# Mutating a nanobody against a bacterial methyltransferase

The target is a bacterial methylated-DNA--protein-cysteine methyltransferase.

Target sequence: MKYTRKYNSPIGLLTLASDGDSLTGLWIEGQAYFPKIDQTVLKKDDLPIFHETISWLETYFQGENPGFIPPISLKGTEFRKQVWNVLAEIPYGELITYGEIARQVSQNKNGKYVSPRAVGGAVGHNPISIIIPCHRVIGVDNRLTGYAGGLDVKIKLLEYEKIDSSRYRR

Starting nanobody, numbered sequentially rather than by an antibody scheme: QLQLVESGGGLVQAGGSMRLSCAASGSLAGYQVGWHRQAPGKQRELVAAIRESTTYYDDSVKGRFTISRDNTKNTVYLQMNSLKVEDTAVYYCARFEFRLGITKFYWGQGTQVTVSS

This is the structural model for those sequences.
Amino acid sequence: MKYTRKYNSPIGLLTLASDGDSLTGLWIEGQAYFPKIDQTVLKKDDLPIFHETISWLETYFQGENPGFIPPISLKGTEFRKQVWNVLAEIPYGELITYGEIARQVSQNKNGKYVSPRAVGGAVGHNPISIIIPCHRVIGVDNRLTGYAGGLDVKIKLLEYEKIDSSRYRR
Amino acid sequence: QLQLVESGGGLVQAGGSMRLSCAASGSLAGYQVGWHRQAPGKQRELVAAIRESTTYYDDSVKGRFTISRDNTKNTVYLQMNSLKVEDTAVYYCARFEFRLGITKFYWGQGTQVTVSS
């Protein structure tokens, strides 16, 4: 990442990161796996990618589907990237299980077994909170299980998407 | 290789209307498609996008611009109404695909839109 910007959101302070053209990070203050930001990284509020991302976030926090994915460029293992690809396709207002993600990733690996626990690790290391929608992933029996930003934040995100969170177990 | 060709640009008076078209040499179905613009001396920025039936508009064009697509013709459109001088830019069509951690863009060559006062 070369550039960052802060954004005050209804779920807390967000940090956006970019290489100049693409979003490379979006983190919730205090979340798990929040990266250390090197002193060489510049604050820059006026990048078009940050404007696009903030416009996306503003639409989202108005309770609407933004309808697009901003340009993204991520680093990670091939397995993590496959999981993040499945996450990115989860429709707005819909949920899937870790097992269903594992099944889809397995299909892309010619049927090789993929453990739901390994999927959980990749889901938790999602570098683009909200836009790559790991909050839309649940466990069996409607369990919320976890979220890098904490379960209270996960519940708020689901409620913005008009999901009745009282139907799901902590 | 996928090719995108924009058309419909030109000179228009402020308050006027214009429709841009973007014809693709391959399928647009299931992909995010958008219009970006680049004004002189500025960076390229997203104007409107469509993915299936869901649309996005930048605040500067909401209520004035409409994006639509015809998957049978592999074509995407941008209807621009109530044009302002600030809308003067080169407009680029793009097909956008996020895959394996990276967004890949297929860009057209652009079409100039000039709005005169």

Every structure and outcome here is a model's prediction, not an experimental result.

Trial 1. G101W puts a large ring into CDR3, where the glycine makes a main-chain hydrogen bond with the target's L74. Once it is in the sequence, predicted affinity is lower, and the starting design remains the reference. W101 keeps that bond, packs against target L74, K81, W84, N85, A88 and I132, and hydrogen-bonds to K81 and N85. But the nanobody's R51 loses its salt bridge to target E89, and its F98 and L100 lose some packing, so the indole probably fits at their expense.

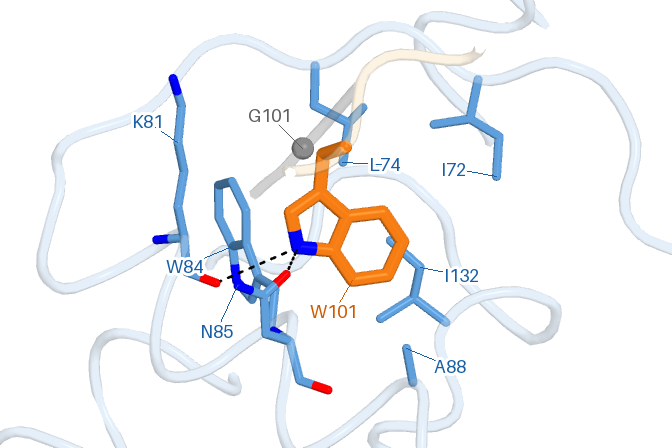
G101W beside target L74, K81, W84 and N85, with the old residue gray, the new one orange and the target's residues blue. Only one of the repeated predictions is pictured each time, with dashes for its possible hydrogen bonds; the description keeps to bonds found in a majority of the models.

Trial 2. R51K changes the CDR2 arginine paired with target E89, and L100P replaces a leucine that lies against target K81 and Q82 and bonds through its backbone to N85. When both are applied, predicted binding weakens sharply. No reliable binding mode emerges. Proline may distort CDR3, though the effects of the two mutations cannot be separated here.

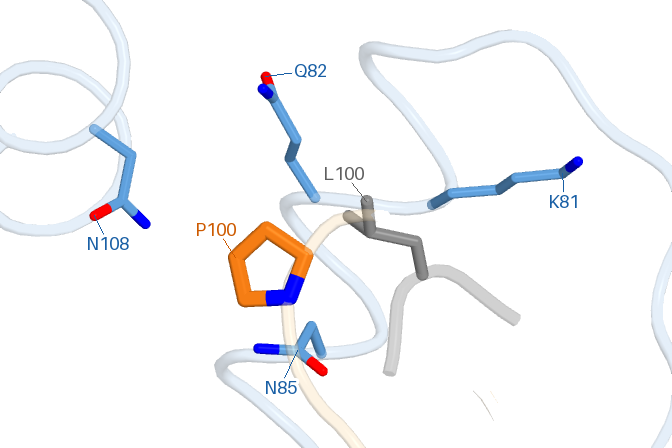
L100P, overlaid on the earlier design's pose, near target K81, Q82 and N85.

Trial 3. Y56M removes a CDR2 ring resting on target S55 and F68, while F96Y adds a hydroxyl to a CDR3 ring that grazes target I69. For predicted binding, the pair is about neutral and is not kept. M56 contacts target E52 and F68, and Y96 finds no lasting partner. The flexible methionine may simply trade one contact for another.

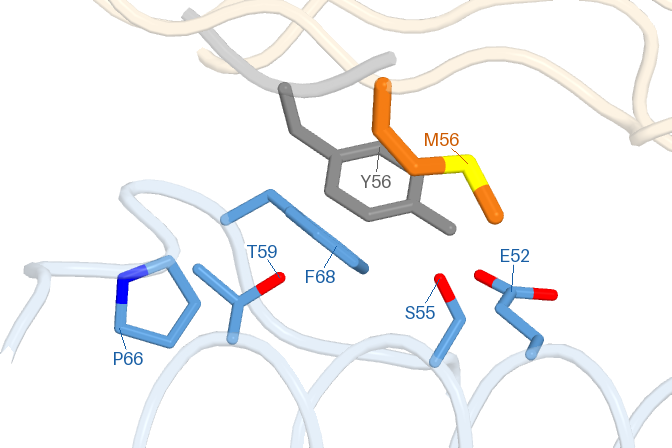
Y56M with target E52, S55 and F68.

Trial 4. Q32I, R51Y, L100W and T103Y come together. Q32, in CDR1, lies on target F68 and bonds to the I69 backbone; T103 lies on target P71 and bonds to the I72 backbone; R51 and L100 sit as in trial 2. The mutations severely compromise predicted affinity. The nanobody cannot be placed with confidence, perhaps because several polar contacts give way to bulk at once.

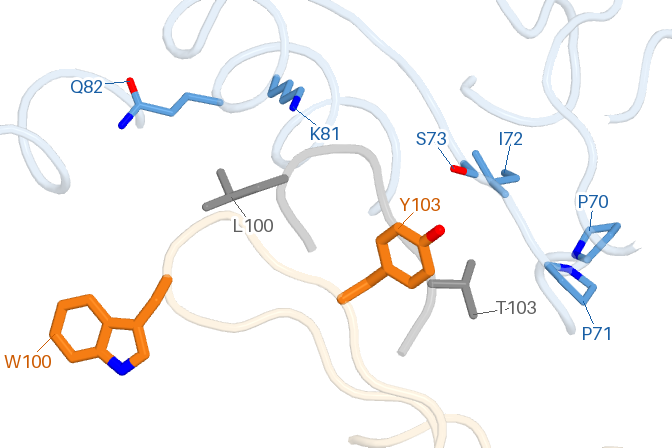
L100W and T103Y, overlaid on the earlier design's pose, near target P71, I72, K81 and Q82.

Trial 5. Q32W alone replaces the glutamine that meets target F68 and I69. Once it is in the sequence, affinity is expected to be far lower. There is no dependable complex to inspect, but tryptophan probably cannot reproduce the amide's hydrogen bond in the space available.

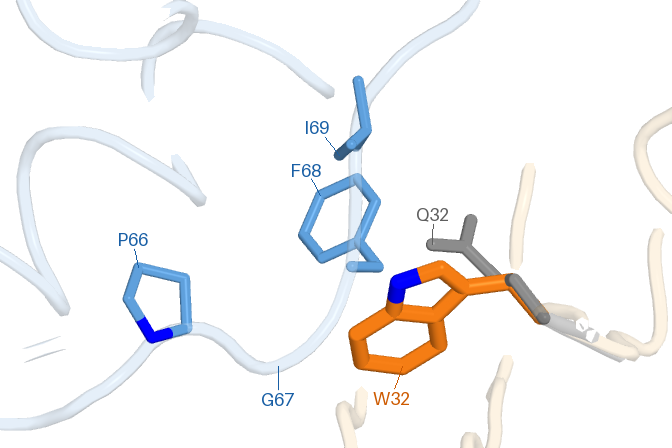
Q32W, overlaid on the earlier design's pose, near target F68 and I69.

Trial 6. L100N swaps the leucine beside target K81, Q82 and N85 for a small amide. When it is applied, modelled binding strengthens greatly, and this variant becomes the reference. N100 only brushes target K81 and N85, so the contacts do not explain the gain. A polar residue may suit this polar stretch of helix better, or asparagine may favor the turn that CDR3 needs.

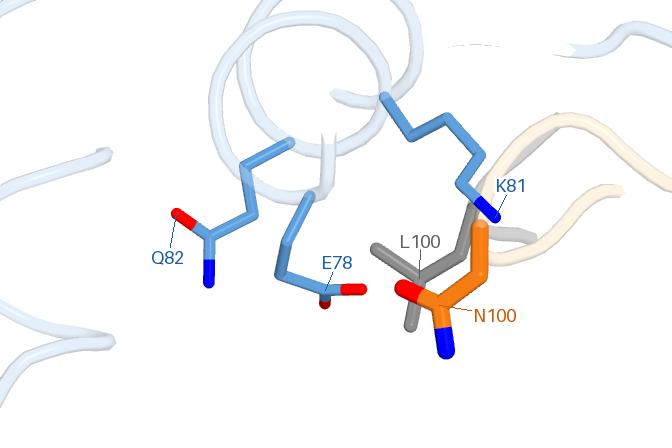
L100N with target E78, K81 and Q82.

Trial 7. A49L enlarges a CDR2 alanine just touching target F68, and T103W replaces the threonine on target P71 and I72. For predicted binding, the pair is highly detrimental. No trustworthy pose results. Tryptophan lacks the hydroxyl that bonds to the target backbone, and either larger residue could cause crowding.

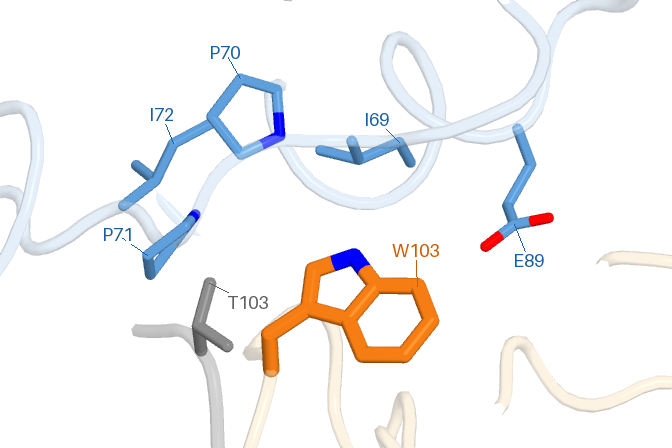
T103W, overlaid on the earlier design's pose, near target P70, P71 and I72.

Trial 8. Y56I replaces the tyrosine on target S55 and F68 with a β-branched side chain. The mutation badly compromises predicted affinity. I56 retains only F68. Although the nanobody's E45 gains target P48, its L46 loses target F68 and its F96 loses target P70. Since unbranched methionine was tolerated in trial 3, branching near the backbone may be what shifts the interface.

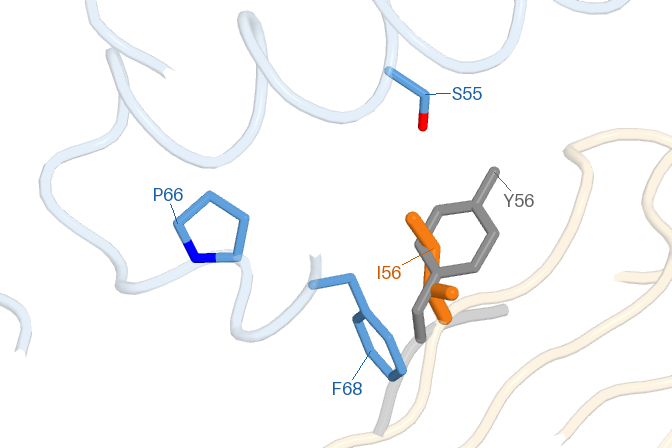
Y56I with target S55, P66 and F68.

Trial 9. A49V and T103I change the alanine near target F68 and the threonine on target P71 and I72. Once both are in the sequence, computed affinity is much lower. V49 packs against F68, but I103 now lies by target L74 and N85, its bonds to I72 gone. The nanobody's Y56, F96 and F98 also lose contacts, while its F105 gains target P70. CDR3 appears to slip out of register, plausibly for want of the threonine hydroxyl.

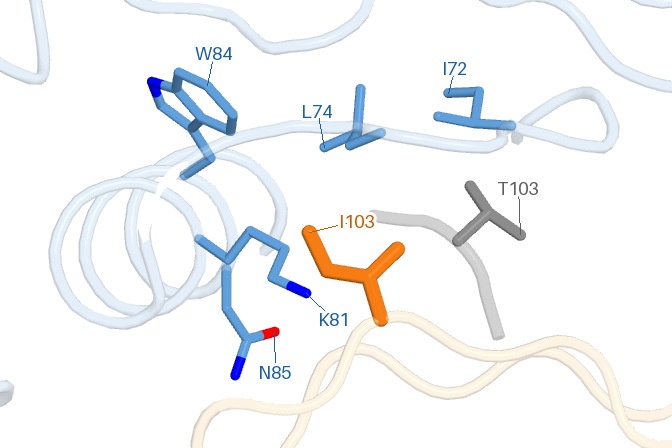
T103I, with the old binder overlaid on the new pose, near target I72, L74 and N85.

Trial 10. Y56H puts a smaller ring where tyrosine meets target S55 and F68. When it is applied, binding is predicted to strengthen, and H56 joins N100 in the reference. The histidine rests on F68 and adds no contact that would explain the gain. A compact, flat ring may fit more easily than either tyrosine or isoleucine.

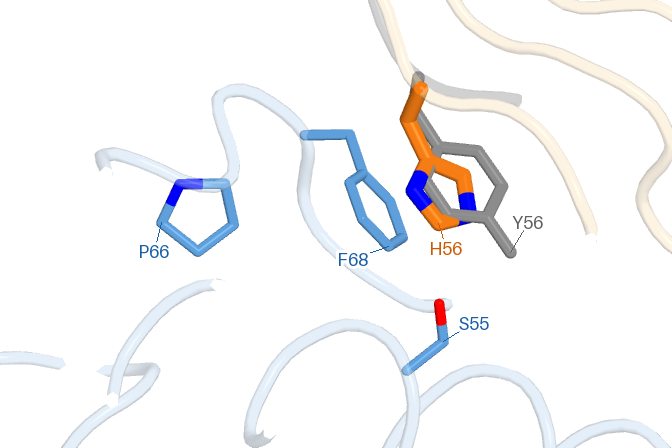
Y56H with target S55, P66 and F68.

Trial 11. T54S removes a methyl group from the CDR2 residue lying on target G67. For predicted binding, it is essentially neutral, and the reference stands. S54 still meets G67, so the methyl looks dispensable. Meanwhile the nanobody's R51 exchanges its salt bridge with target E89 for packing against I69.

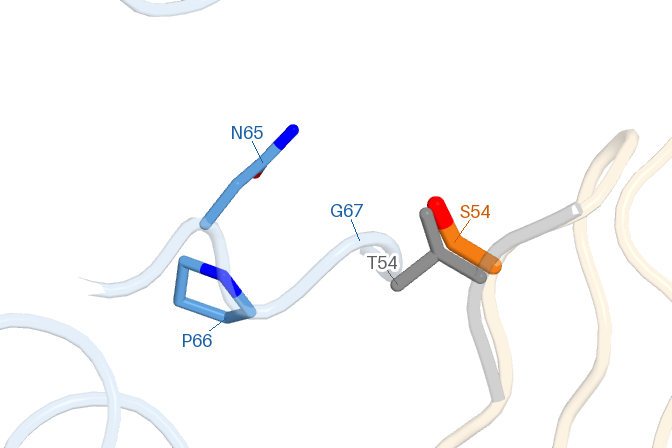
T54S with target N65, P66 and G67.

Trial 12. D58E, F96W, R99G and G101I alter, respectively, a hydrogen bond to target H51, packing against I69, a glancing contact with N85 and the main-chain partner of L74. The mutations greatly reduce predicted affinity. The binding mode becomes uncertain, and no single change can be blamed. Removing one glycine and adding another could well reshape CDR3.

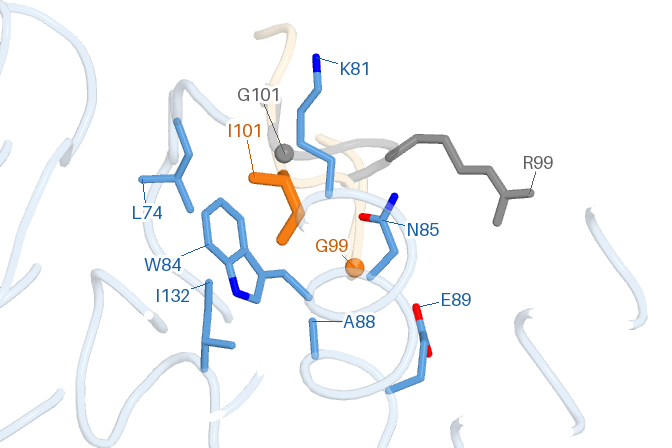
G101I and R99G with target L74, W84, N85 and E89.

Trial 13. T54S, F96I, R99Y and I102L come as a set. T54 lies on target G67 and F96 on I69, while R99 skims target N85 and I102 skims I72 and S73. Once these are in the sequence, predicted affinity is about unchanged, and none is carried forward. S54 keeps its contact, and Y99 and L102 settle against target N85 and S73. However, I96 disengages, and N100 gains packing with target K81 but loses a backbone bond to N85. Gains and losses may cancel.

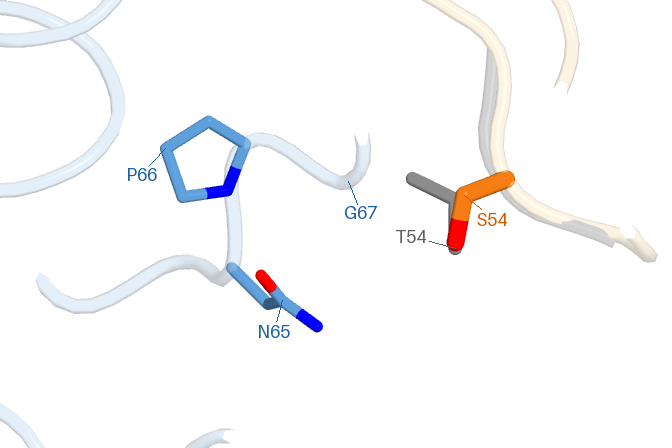
T54S beside target N65, P66 and G67.

Trial 14. F98S removes a ring packed against target I72 and A88, and T103W replaces the threonine on target P71 and I72. When both are applied, binding is expected to weaken drastically. No convincing complex forms. Lost hydrophobic packing and the missing threonine hydroxyl are both plausible causes.

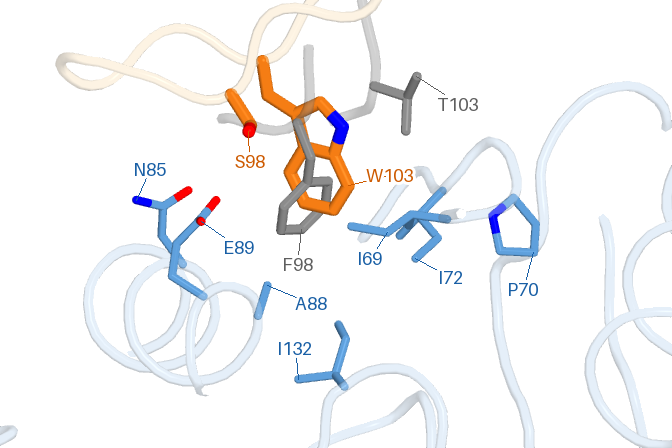
T103W and F98S, overlaid on the earlier design's pose, near target P70, I72 and A88.

Trial 15. T54S and F96Y change the residues on target G67 and I69. For predicted binding, the pair is beneficial, and both enter the reference. S54 stays on G67, Y96 lightly touches target E52, I69 and P71, and the nanobody's F98 gains target N85. T54S alone was neutral on the same background, which points to the tyrosine, possibly helped by the serine. F96Y brought no net gain alongside Y56M, so context may matter.

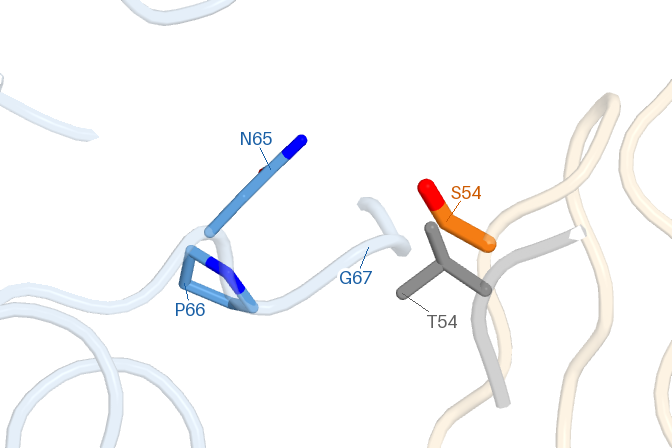
T54S near target N65, P66 and G67.

Trial 16. R51K shortens the arginine, which in this reference lies against target I69. The mutation spares predicted affinity without improving it, and is not kept. K51 makes only faint contact with target G67 and E89, suggesting that the arginine's packing contributes little here.

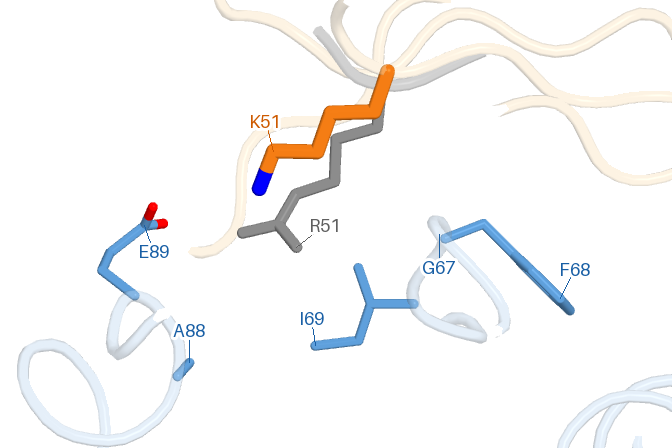
R51K with target G67, I69 and E89.

Trial 17. A49W places an indole where alanine just reaches target F68. Once it is in the sequence, predicted affinity is far lower. W49 packs against target G67 and F68, but the nanobody's L46 loses its hold on F68. The ring probably acts as a wedge between closely fitting surfaces.

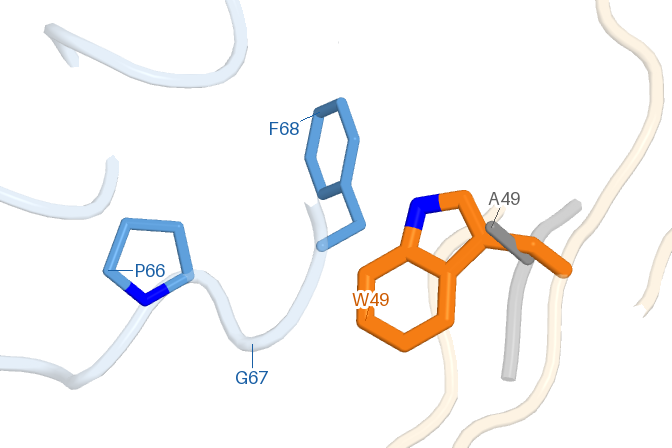
A49W with target P66, G67 and F68.

Trial 18. R51K, F98L, G101L and F105L are combined. Beforehand, R51 touches target I69; F98 touches I72, N85 and A88; G101 bonds to the L74 backbone; and F105 lies on P71. When the set is applied, modelled binding strengthens, making this the reference. L101 keeps the main-chain bond and nestles among target L74, K81, W84 and N85. L98 retains target I72, L105 and Y96 both pack against target P71, and K51 is scarcely engaged. Leucine may fill the site that tryptophan reached in trial 1 with less disturbance, perhaps given room by the smaller L98, but no variant isolates its effect.

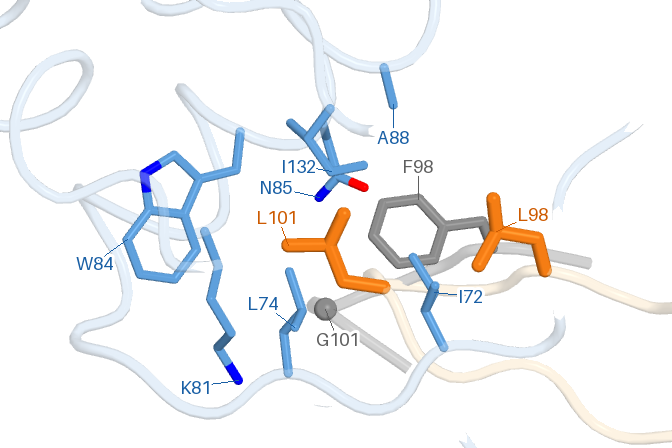
G101L and F98L with target I72, L74, K81, W84 and N85.

The best design overall is that of trial 18, which carries R51K, T54S, Y56H, F96Y, F98L, L100N, G101L and F105L and is predicted to bind far better than the start.

Final sequence: QLQLVESGGGLVQAGGSMRLSCAASGSLAGYQVGWHRQAPGKQRELVAAIKESSTHYDDSVKGRFTISRDNTKNTVYLQMNSLKVEDTAVYYCARYELRNLITKLYWGQGTQVTVSS

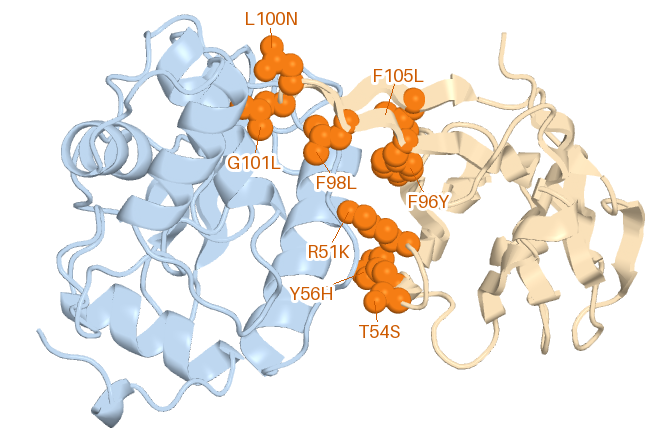
The whole final complex, with the target pale blue, the binder pale orange and side chains that differ from the start as orange spheres.

The predictions favor a binder that closely follows the target loop from G67 to L74. Target F68 is surrounded by the nanobody's Q32, L46, A49 and H56. The preference there is for glutamine at 32, bonded to the target backbone, a very small residue at 49 and a compact ring at 56, which in the final complex also hydrogen-bonds to target S55. Position 51 accepts arginine or lysine, and 54 threonine or serine.

In CDR3, the favored designs pair the main chain of positions 101 and 103 with target L74 and I72, and keep the T103 hydroxyl. Asparagine at 100 gives the clearest predicted gain, and tyrosine appears useful at 96. Leucines at 98, 101 and 105 do well as a group, covering target P71, I72 and the patch around W84.

The predictions argue against tryptophan at nanobody positions 32, 49 and 101, and against isoleucine at 56. Proline at 100 and replacements of T103 also look risky, though they appear only alongside other mutations. Extra contacts from a large side chain are a poor guide on this target, where modest side chains that leave the backbone pairing and neighboring contacts intact tend to fare better.